# Mutating a minibinder against an XRE family regulator

## The starting design

The starting design is a 94-residue minibinder that rests its second helix against a largely helical surface of the target, an XRE family transcriptional regulator from Geobacteraceae. All structures and outcomes here are computed from predicted models of the interface, and none is measured.

Target sequence: MKEVREEEIEEAAVIDSGGNVFADLGLPDAEELLAKSAIAVKINQILDKRHLSQTEAAALLGITQPKVSMIQHGKLRGFSLEKLCNLLTLLGHDVDIAIRETKKGGVGHMRVVNA

Starting binder sequence: MKEKILKLRRKFENNRFVPLSPSGLSATKVAKILKSEGKKVLGVKVSLYPDRTIEFAIKPVELEEGEEPDEEGIEKVKEAMEQGIFYALKYFSQ

The predicted pose of the binder on its target:
Amino acid sequence: MKEVREEEIEEAAVIDSGGNVFADLGLPDAEELLAKSAIAVKINQILDKRHLSQTEAAALLGITQPKVSMIQHGKLRGFSLEKLCNLLTLLGHDVDIAIRETKKGGVGHMRVVNA
Amino acid sequence: MKEKILKLRRKFENNRFVPLSPSGLSATKVAKILKSEGKKVLGVKVSLYPDRTIEFAIKPVELEEGEEPDEEGIEKVKEAMEQGIFYALKYFSQ
Repeated sequence: MKEVREEEIEEAAVIDSGGNVFADLGLPDAEELLAKSAIAVKINQILDKRHLSQTEAAALLGITQPKVSMIQHGKLRGFSLEKLCNLLTLLGHDVDIAIRETKKGGVGHMRVVNA
Repeated sequence: MKEKILKLRRKFENNRFVPLSPSGLSATKVAKILKSEGKKVLGVKVSLYPDRTIEFAIKPVELEEGEEPDEEGIEKVKEAMEQGIFYALKYFSQ
């Protein structure tokens, strides 16, 4: 016999997160965390393609070598979304910010597309 | 006295992580533990599978009387989950 708890009701409201696993885990700022992760993956793909060492990447990006290591390992809580976008521009990539009215009403959402 | 290992599974589809049954109850329990609700966490194992599934296996332990939550341990678990999600995005987006 399964028991129904308040936790299951809360989980049902969280389950329909649109595929944001950070939200499923109840982590704060889930949309920002997912956006940072997507941008960081792109940064790492560019660094890998150019075969840059951590030291070379640090010089190019204007950050310390330990911060490059953090980006390469997905340790992103010390980086703002703005900072990560600036790193993309230093790597020769344009960052476009598109703003549109949400169709469903209520609070809008933030996500990174085409990363 | 065994503490149940909490497992949360998600499959990467269409550039999104979607739930796999029966992860709902485990996700709720994981979220409560990560908020330091009177438990400590001994570890997390993050597994990436060829079918594009990510699994978080979390081993919580009930606190004994007078024992404090391990906030540094909980933060390390959160960081490991973030890294696992990052690697899943990196490898499953191909």

Along binder helix 2, M81 lies against target L25, I85 against target V21 and F22, and F86 among target A40, V41, Q72, H73 and G74. Binder E82 forms a salt bridge with target R77, and binder Q83 hydrogen bonds to the backbone of target H73. The first two strands extend the interface to target I15, G18, G19, V21, D24 and L25.

Each step mutates the parent, the best design so far, and is compared with it. Residues belong to the binder unless marked as the target's.

## Step 1: R10F

R10, on strand 1, lies against target D24 and forms a salt bridge with it. With phenylalanine here, predicted affinity rises sharply, and the variant becomes the parent.

The binder shifts, and F10 contacts target V21 and L25 as well as D24. Covering these hydrophobic side chains with an aromatic ring is probably worth more than a salt bridge that competes with water.

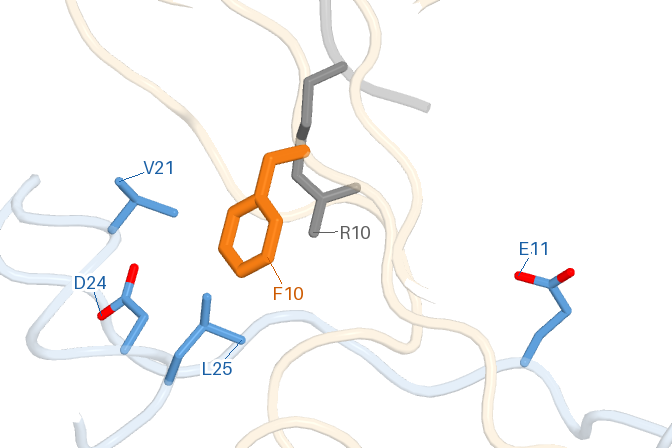
R10F beside target E11, V21, D24 and L25, with the old side chain in gray, the new one in orange and target residues in blue. Throughout, dashed lines are the polar contacts of just the one model drawn; the text counts only contacts that most of the models share.

## Step 2: K4R, F10R and L89H

On strand 1, K4 has no stable target contact and F10 covers target V21, D24 and L25. L89, on helix 2, grazes target L34, S37 and V41. The triple mutant ranks far worse.

No reliable binding arrangement is predicted. Restoring arginine presumably gives up the gain of step 1, and histidine may suit the surface near L89 poorly, but the contributions cannot be separated.

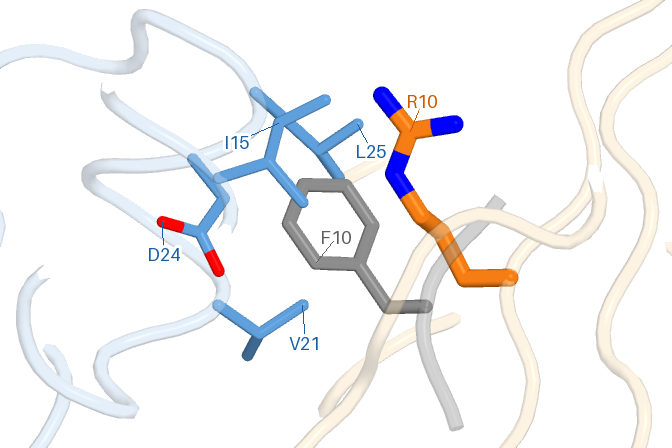
F10R with target I15, V21, D24 and L25.

## Step 3: K2M, A27V and L89P

All three original residues make only light contact: loop residue K2 with target R5, A27 of helix 1 with target D24, and L89 with target L34, S37 and V41. Predicted affinity falls steeply.

The binder can no longer be placed with confidence. Proline lacks the backbone NH needed for helical hydrogen bonding, so L89P may distort helix 2, although it is not tested alone.

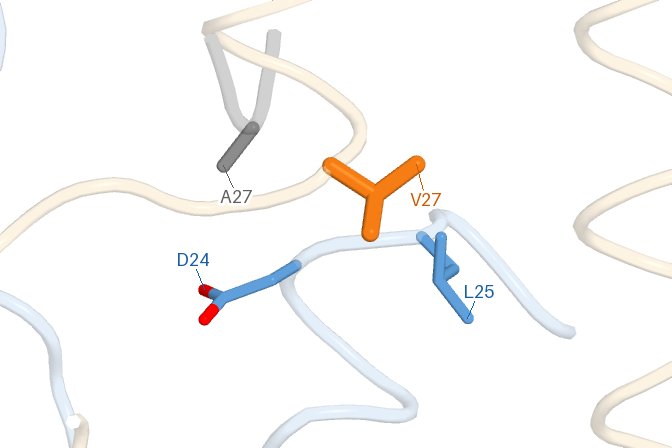
A27V with target D24 and L25.

## Step 4: K7R, V30F and K59Y

K7 on strand 1 brushes target I9, V30 on helix 1 brushes target L25, and K59 on strand 4 has no regular partner. The ranking is essentially unchanged, so the parent stays.

F30 now rests on target L25, while R7 and Y59 make no lasting contact. Elsewhere, P19 loses target V14 and Q83 loses target K75. The gain and losses may cancel.

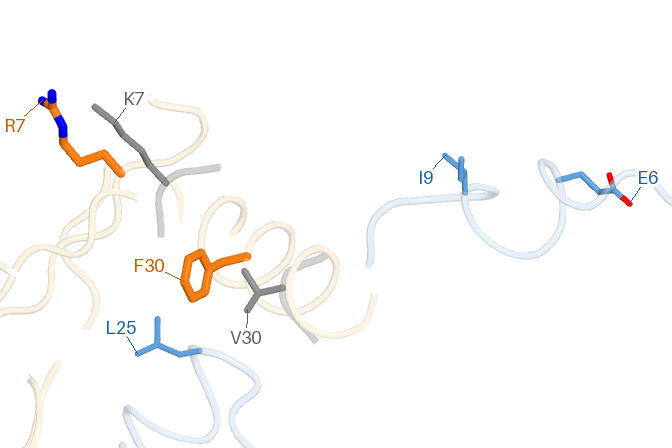
K7R and V30F with target E6, I9 and L25.

## Step 5: I85Y

I85, on helix 2, sits against the hydrophobic cluster of target V21, F22 and L25. Tyrosine in its place ranks far worse.

The prediction gives no dependable placement from which to read new contacts. Most likely the space that fits isoleucine cannot take a longer, rigid ring with a polar hydroxyl.

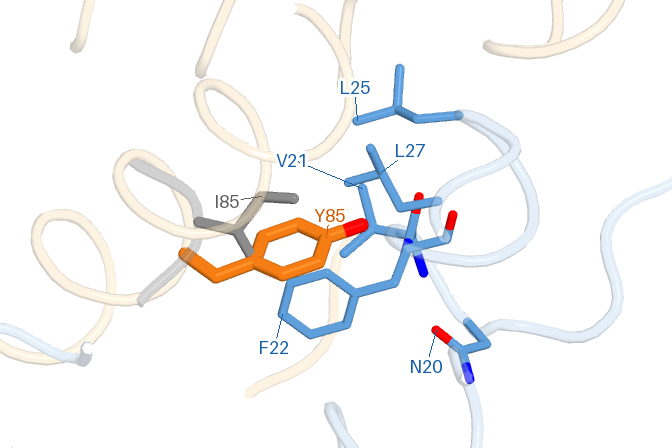
I85Y with target N20, V21, F22, L25 and L27, the variant overlaid on the parent's pose.

## Step 6: F17T

F17, on strand 2, leans on target V21. Predicted affinity falls when it becomes threonine.

T17 still touches target V21 and adds a backbone hydrogen bond to target D24, but the binder moves. E82 gains target L27 and L89 gains target F22, while F10 loses target V21 and D24. The ring at position 17 may help hold the orientation that seats F10.

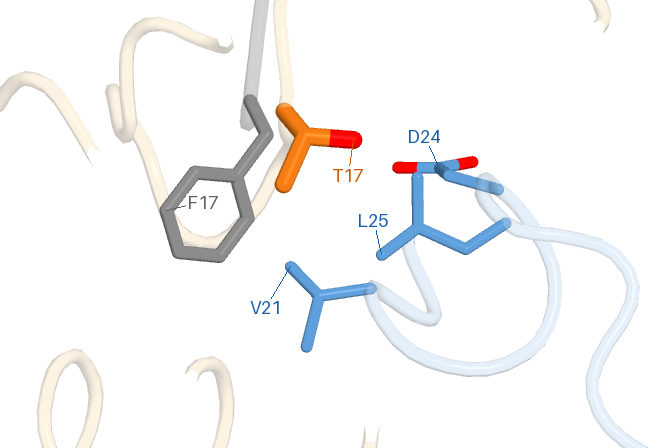
F17T with target V21, D24 and L25, the parent overlaid on the new pose.

## Step 7: F86L

F86 reaches from helix 2 into a site lined by target S37, A40, V41, H73, G74 and L76. The leucine variant ranks far worse than the parent.

Of that site, L86 retains only target G74. The binder repositions, with L89 settling on target V41 and P19 leaving target V14. Hydrophobic character alone seems insufficient, as leucine lacks the reach and broad face of the ring.

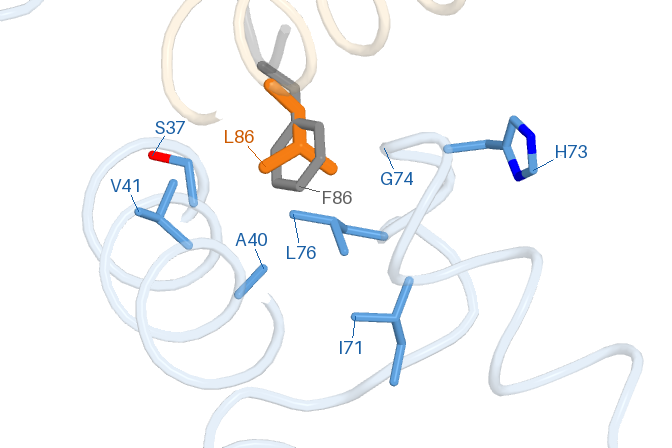
F86L with target S37, A40, V41, I71, H73, G74 and L76.

## Step 8: N15S, P22L and P60F

Loop residue P22 rests on target A12, whereas N15, also in a loop, and P60, on strand 4, have no persistent target contact. Predicted affinity rises, and all three mutations pass into the parent.

L22 now lies against target I15, S15 and F60 remain without partners, and P19 loses target V14. The leucine and isoleucine pairing is a plausible source of the gain, but the other mutations could act through the binder's fold, so the credit belongs to the set.

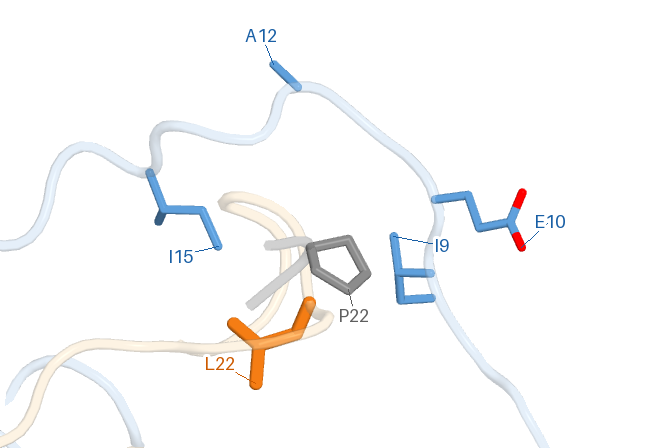
P22L with target I9, E10, A12 and I15.

## Step 9: Q83T

Q83, on helix 2, hydrogen bonds to the backbone of target H73. Threonine ranks about the same and is not kept.

The shorter T83 only skims target H73, G74 and K75. E79 gains a salt bridge with target K75, and M81 comes away from target L25. Either the hydrogen bond contributes little or the new charge pair offsets its loss.

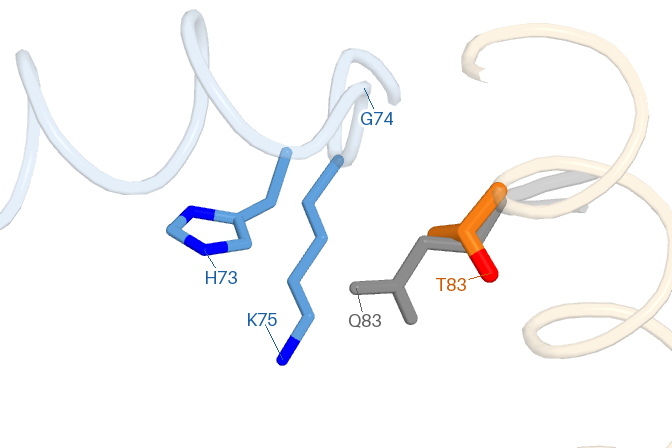
Q83T with target H73, G74 and K75.

## Step 10: S23E

S23 lies in the loop before helix 1, in faint contact with target I9 and I15. Glutamate leaves predicted affinity about level, and the parent keeps serine.

E23 makes similarly faint contact with target E11 and A13. It forms no salt bridge, and its charge probably stays in water.

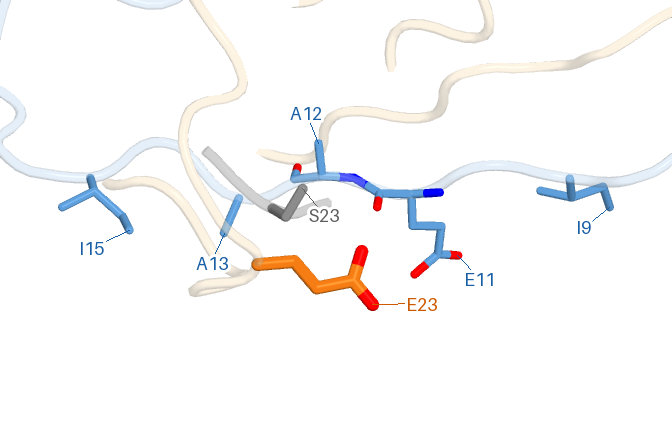
S23E with target I9, E11, A12, A13 and I15.

## Step 11: S21F

S21, in the same loop, has no consistent contact with the target. With phenylalanine, the design ranks worse.

F21 only grazes target E11 and A12, while E3 gains a backbone hydrogen bond with target E6. These contacts do not explain the decline, though a bulky ring with little to bury against may disturb the loop.

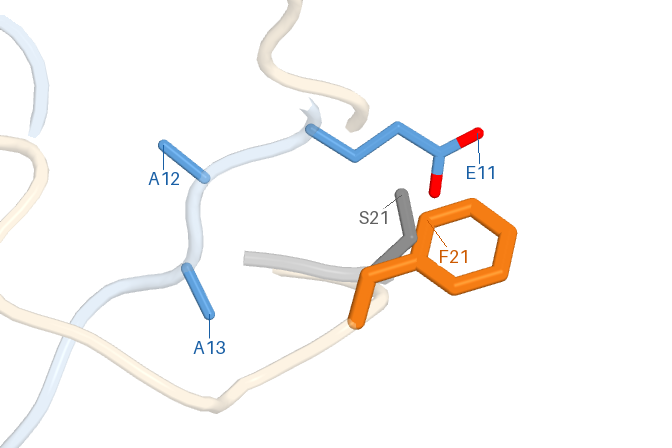
S21F with target E11, A12 and A13, the parent superimposed on the new pose.

## Step 12: G84L

G84 sits between Q83 and I85 on helix 2 and has no steady contact of its own with the target. Predicted affinity falls by a large margin with leucine.

L84 does not engage the target either, yet the binder shifts. The effect is probably indirect: the fold may have no room for this side chain, and making room could displace the helix.

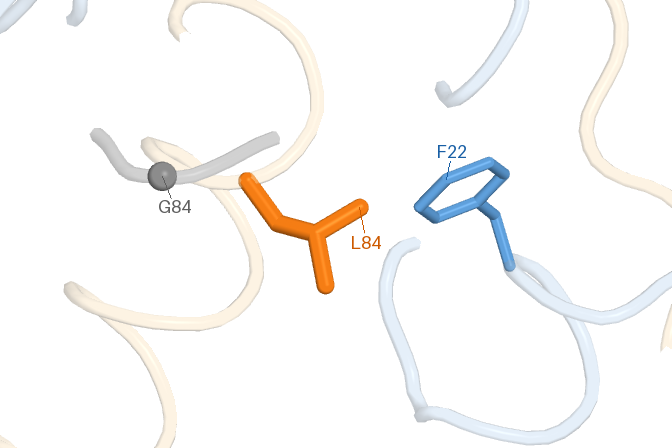
G84L with target F22, the parent overlaid on the new pose.

## Step 13: F10H

In the parent, F10 spans target V21, D24 and L25. Histidine at this position ranks worse.

H10 keeps target V21 and D24 and hydrogen bonds to the latter, but loses target L25, which L8 now contacts. As with arginine, a polar interaction with target D24 appears to be a poor substitute for covering the neighboring hydrophobic residues.

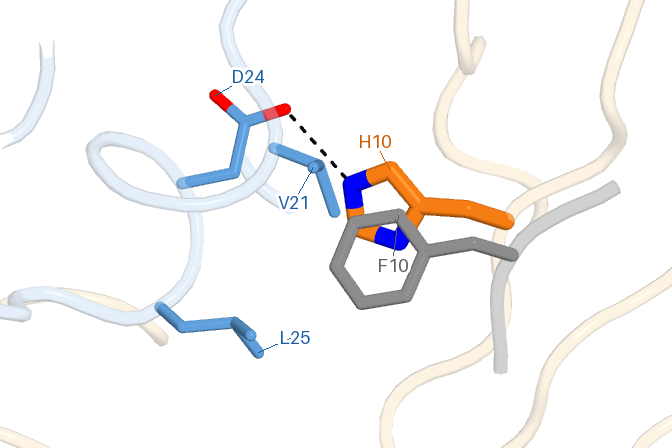
F10H with target V21, D24 and L25.

## Step 14: K2H

K2, near the binder's N terminus, has no stable target partner in this parent. Predicted affinity hardly moves with histidine, and the mutation is left behind.

H2 hydrogen bonds to target E6, and E82 gains packing against target R77. A hydrogen bond at a presumably mobile chain end may add little over bonding to water.

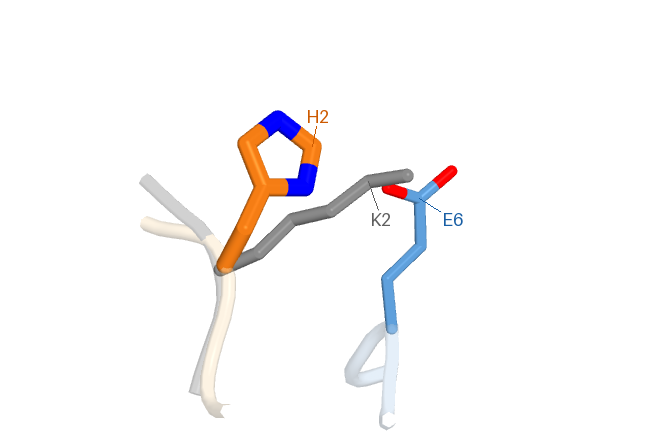
K2H with target E6, the parent superimposed on the new pose.

## Step 15: E75R

E75, on helix 2, makes no sustained contact with the target. Reversing its charge leaves the ranking much the same, so the parent is retained.

R75 also finds no partner, which probably explains the tolerance. A salt bridge appears between K29 and target E8, with no evident benefit.

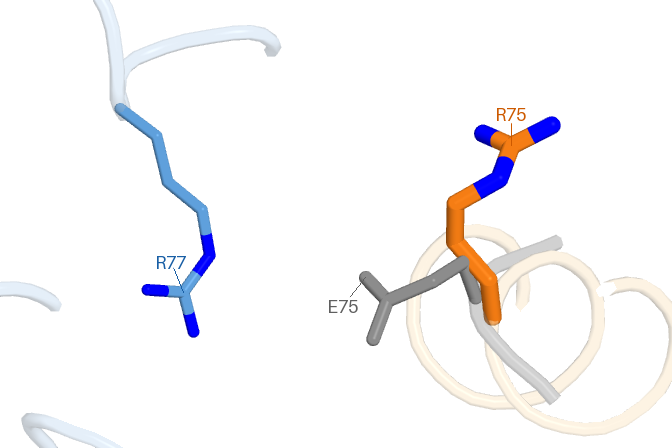
E75R with target R77.

## Step 16: S21N

Loop residue S21, still without a regular target contact, becomes asparagine. The variant ranks better and takes over as the parent.

N21 lightly touches target I9 and V14. E3 pairs its backbone with that of target R5, P19 regains target V14, and V30 loses target L25. Unlike phenylalanine, a compact polar residue may favor a loop shape that accommodates the target's N-terminal stretch. The direct contacts seem too slight to explain the gain alone.

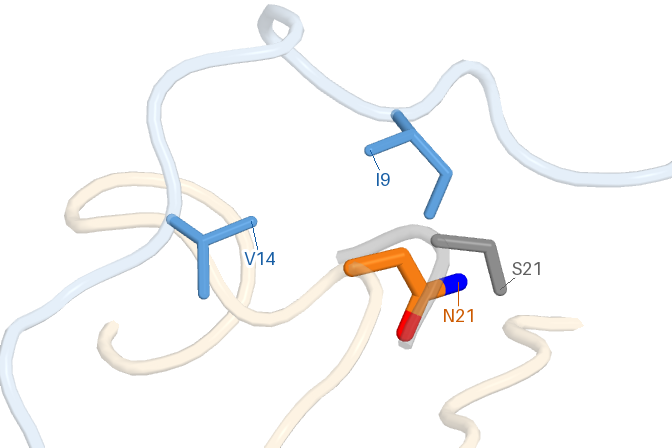
S21N with target I9 and V14.

## Step 17: I5K, F10N and L25M

I5, on strand 1, lies against target V4 and E6 and pairs its backbone with target R5 and E7. F10 covers target V21, D24 and L25, and the binder's own L25, on helix 1, brushes target E10. Predicted affinity falls sharply.

K5 and N10 lose steady contact, and M25 only grazes target L25. E3, K7 and P19 also part from target R5, E6 and V14, respectively. The shifted binder gains hydrogen bonds from A27 to target L25 and from S93 to target Q45, plus packing of I85 on target L25. Making two hydrophobic positions on strand 1 polar is the likely cause, though no mutation is isolated.

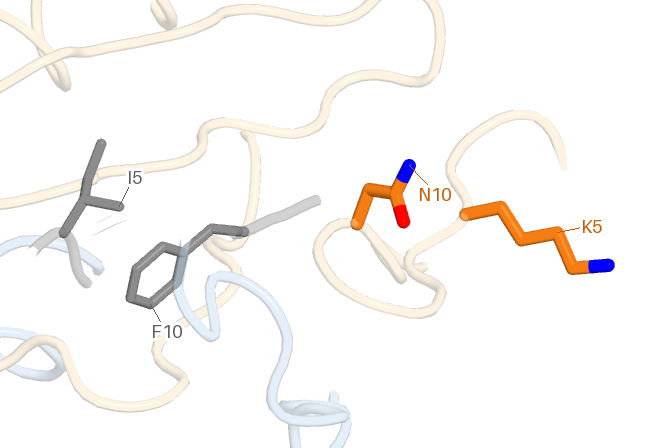
I5K and F10N, with the parent overlaid on the new pose and no target residue near enough to be drawn.

## The resulting design

The best design is the variant from step 16, which carries R10F, N15S, S21N, P22L and P60F. It ranks far better than the start, and its interface is predicted with confidence.

Final binder sequence: MKEKILKLRFKFENSRFVPLNLSGLSATKVAKILKSEGKKVLGVKVSLYPDRTIEFAIKFVELEEGEEPDEEGIEKVKEAMEQGIFYALKYFSQ

Helix 2 keeps its main contacts, while strand 1 runs along target V4 to E7, held by backbone hydrogen bonds from E3 and I5. Target E7 also meets F60 and forms a salt bridge with K29. L22 contacts target I15 and D24 and pairs its backbone with that of target I15.

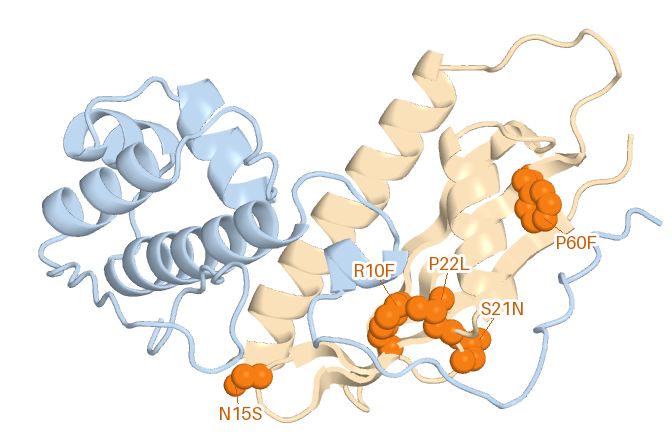
The whole final complex, with the target in pale blue, the binder in pale orange and side chains that differ from the start as orange spheres.

## What this target wants from a binder

The predictions favor closely fitted hydrophobic side chains in two places. The patch around target V21, F22 and L25 prefers phenylalanine at binder positions 10 and 17 and isoleucine at 85. The site bounded by target A40, V41, H73 and L76 prefers phenylalanine at 86.

Around these anchors, the favored design pairs strand 1 with the target's N-terminal backbone, has a compact polar asparagine at 21 and sets leucine 22 against target I15, although that leucine is tested only with other mutations. Positions 23, 75 and 83 tolerate the substitutions tried, and added peripheral hydrogen bonds or salt bridges do not reliably raise predicted affinity.

The predictions disfavor polar residues at 10 and 17, tyrosine at 85, the smaller leucine at 86, and bulk at 21 or 84, even though position 84 makes no steady contact with the target.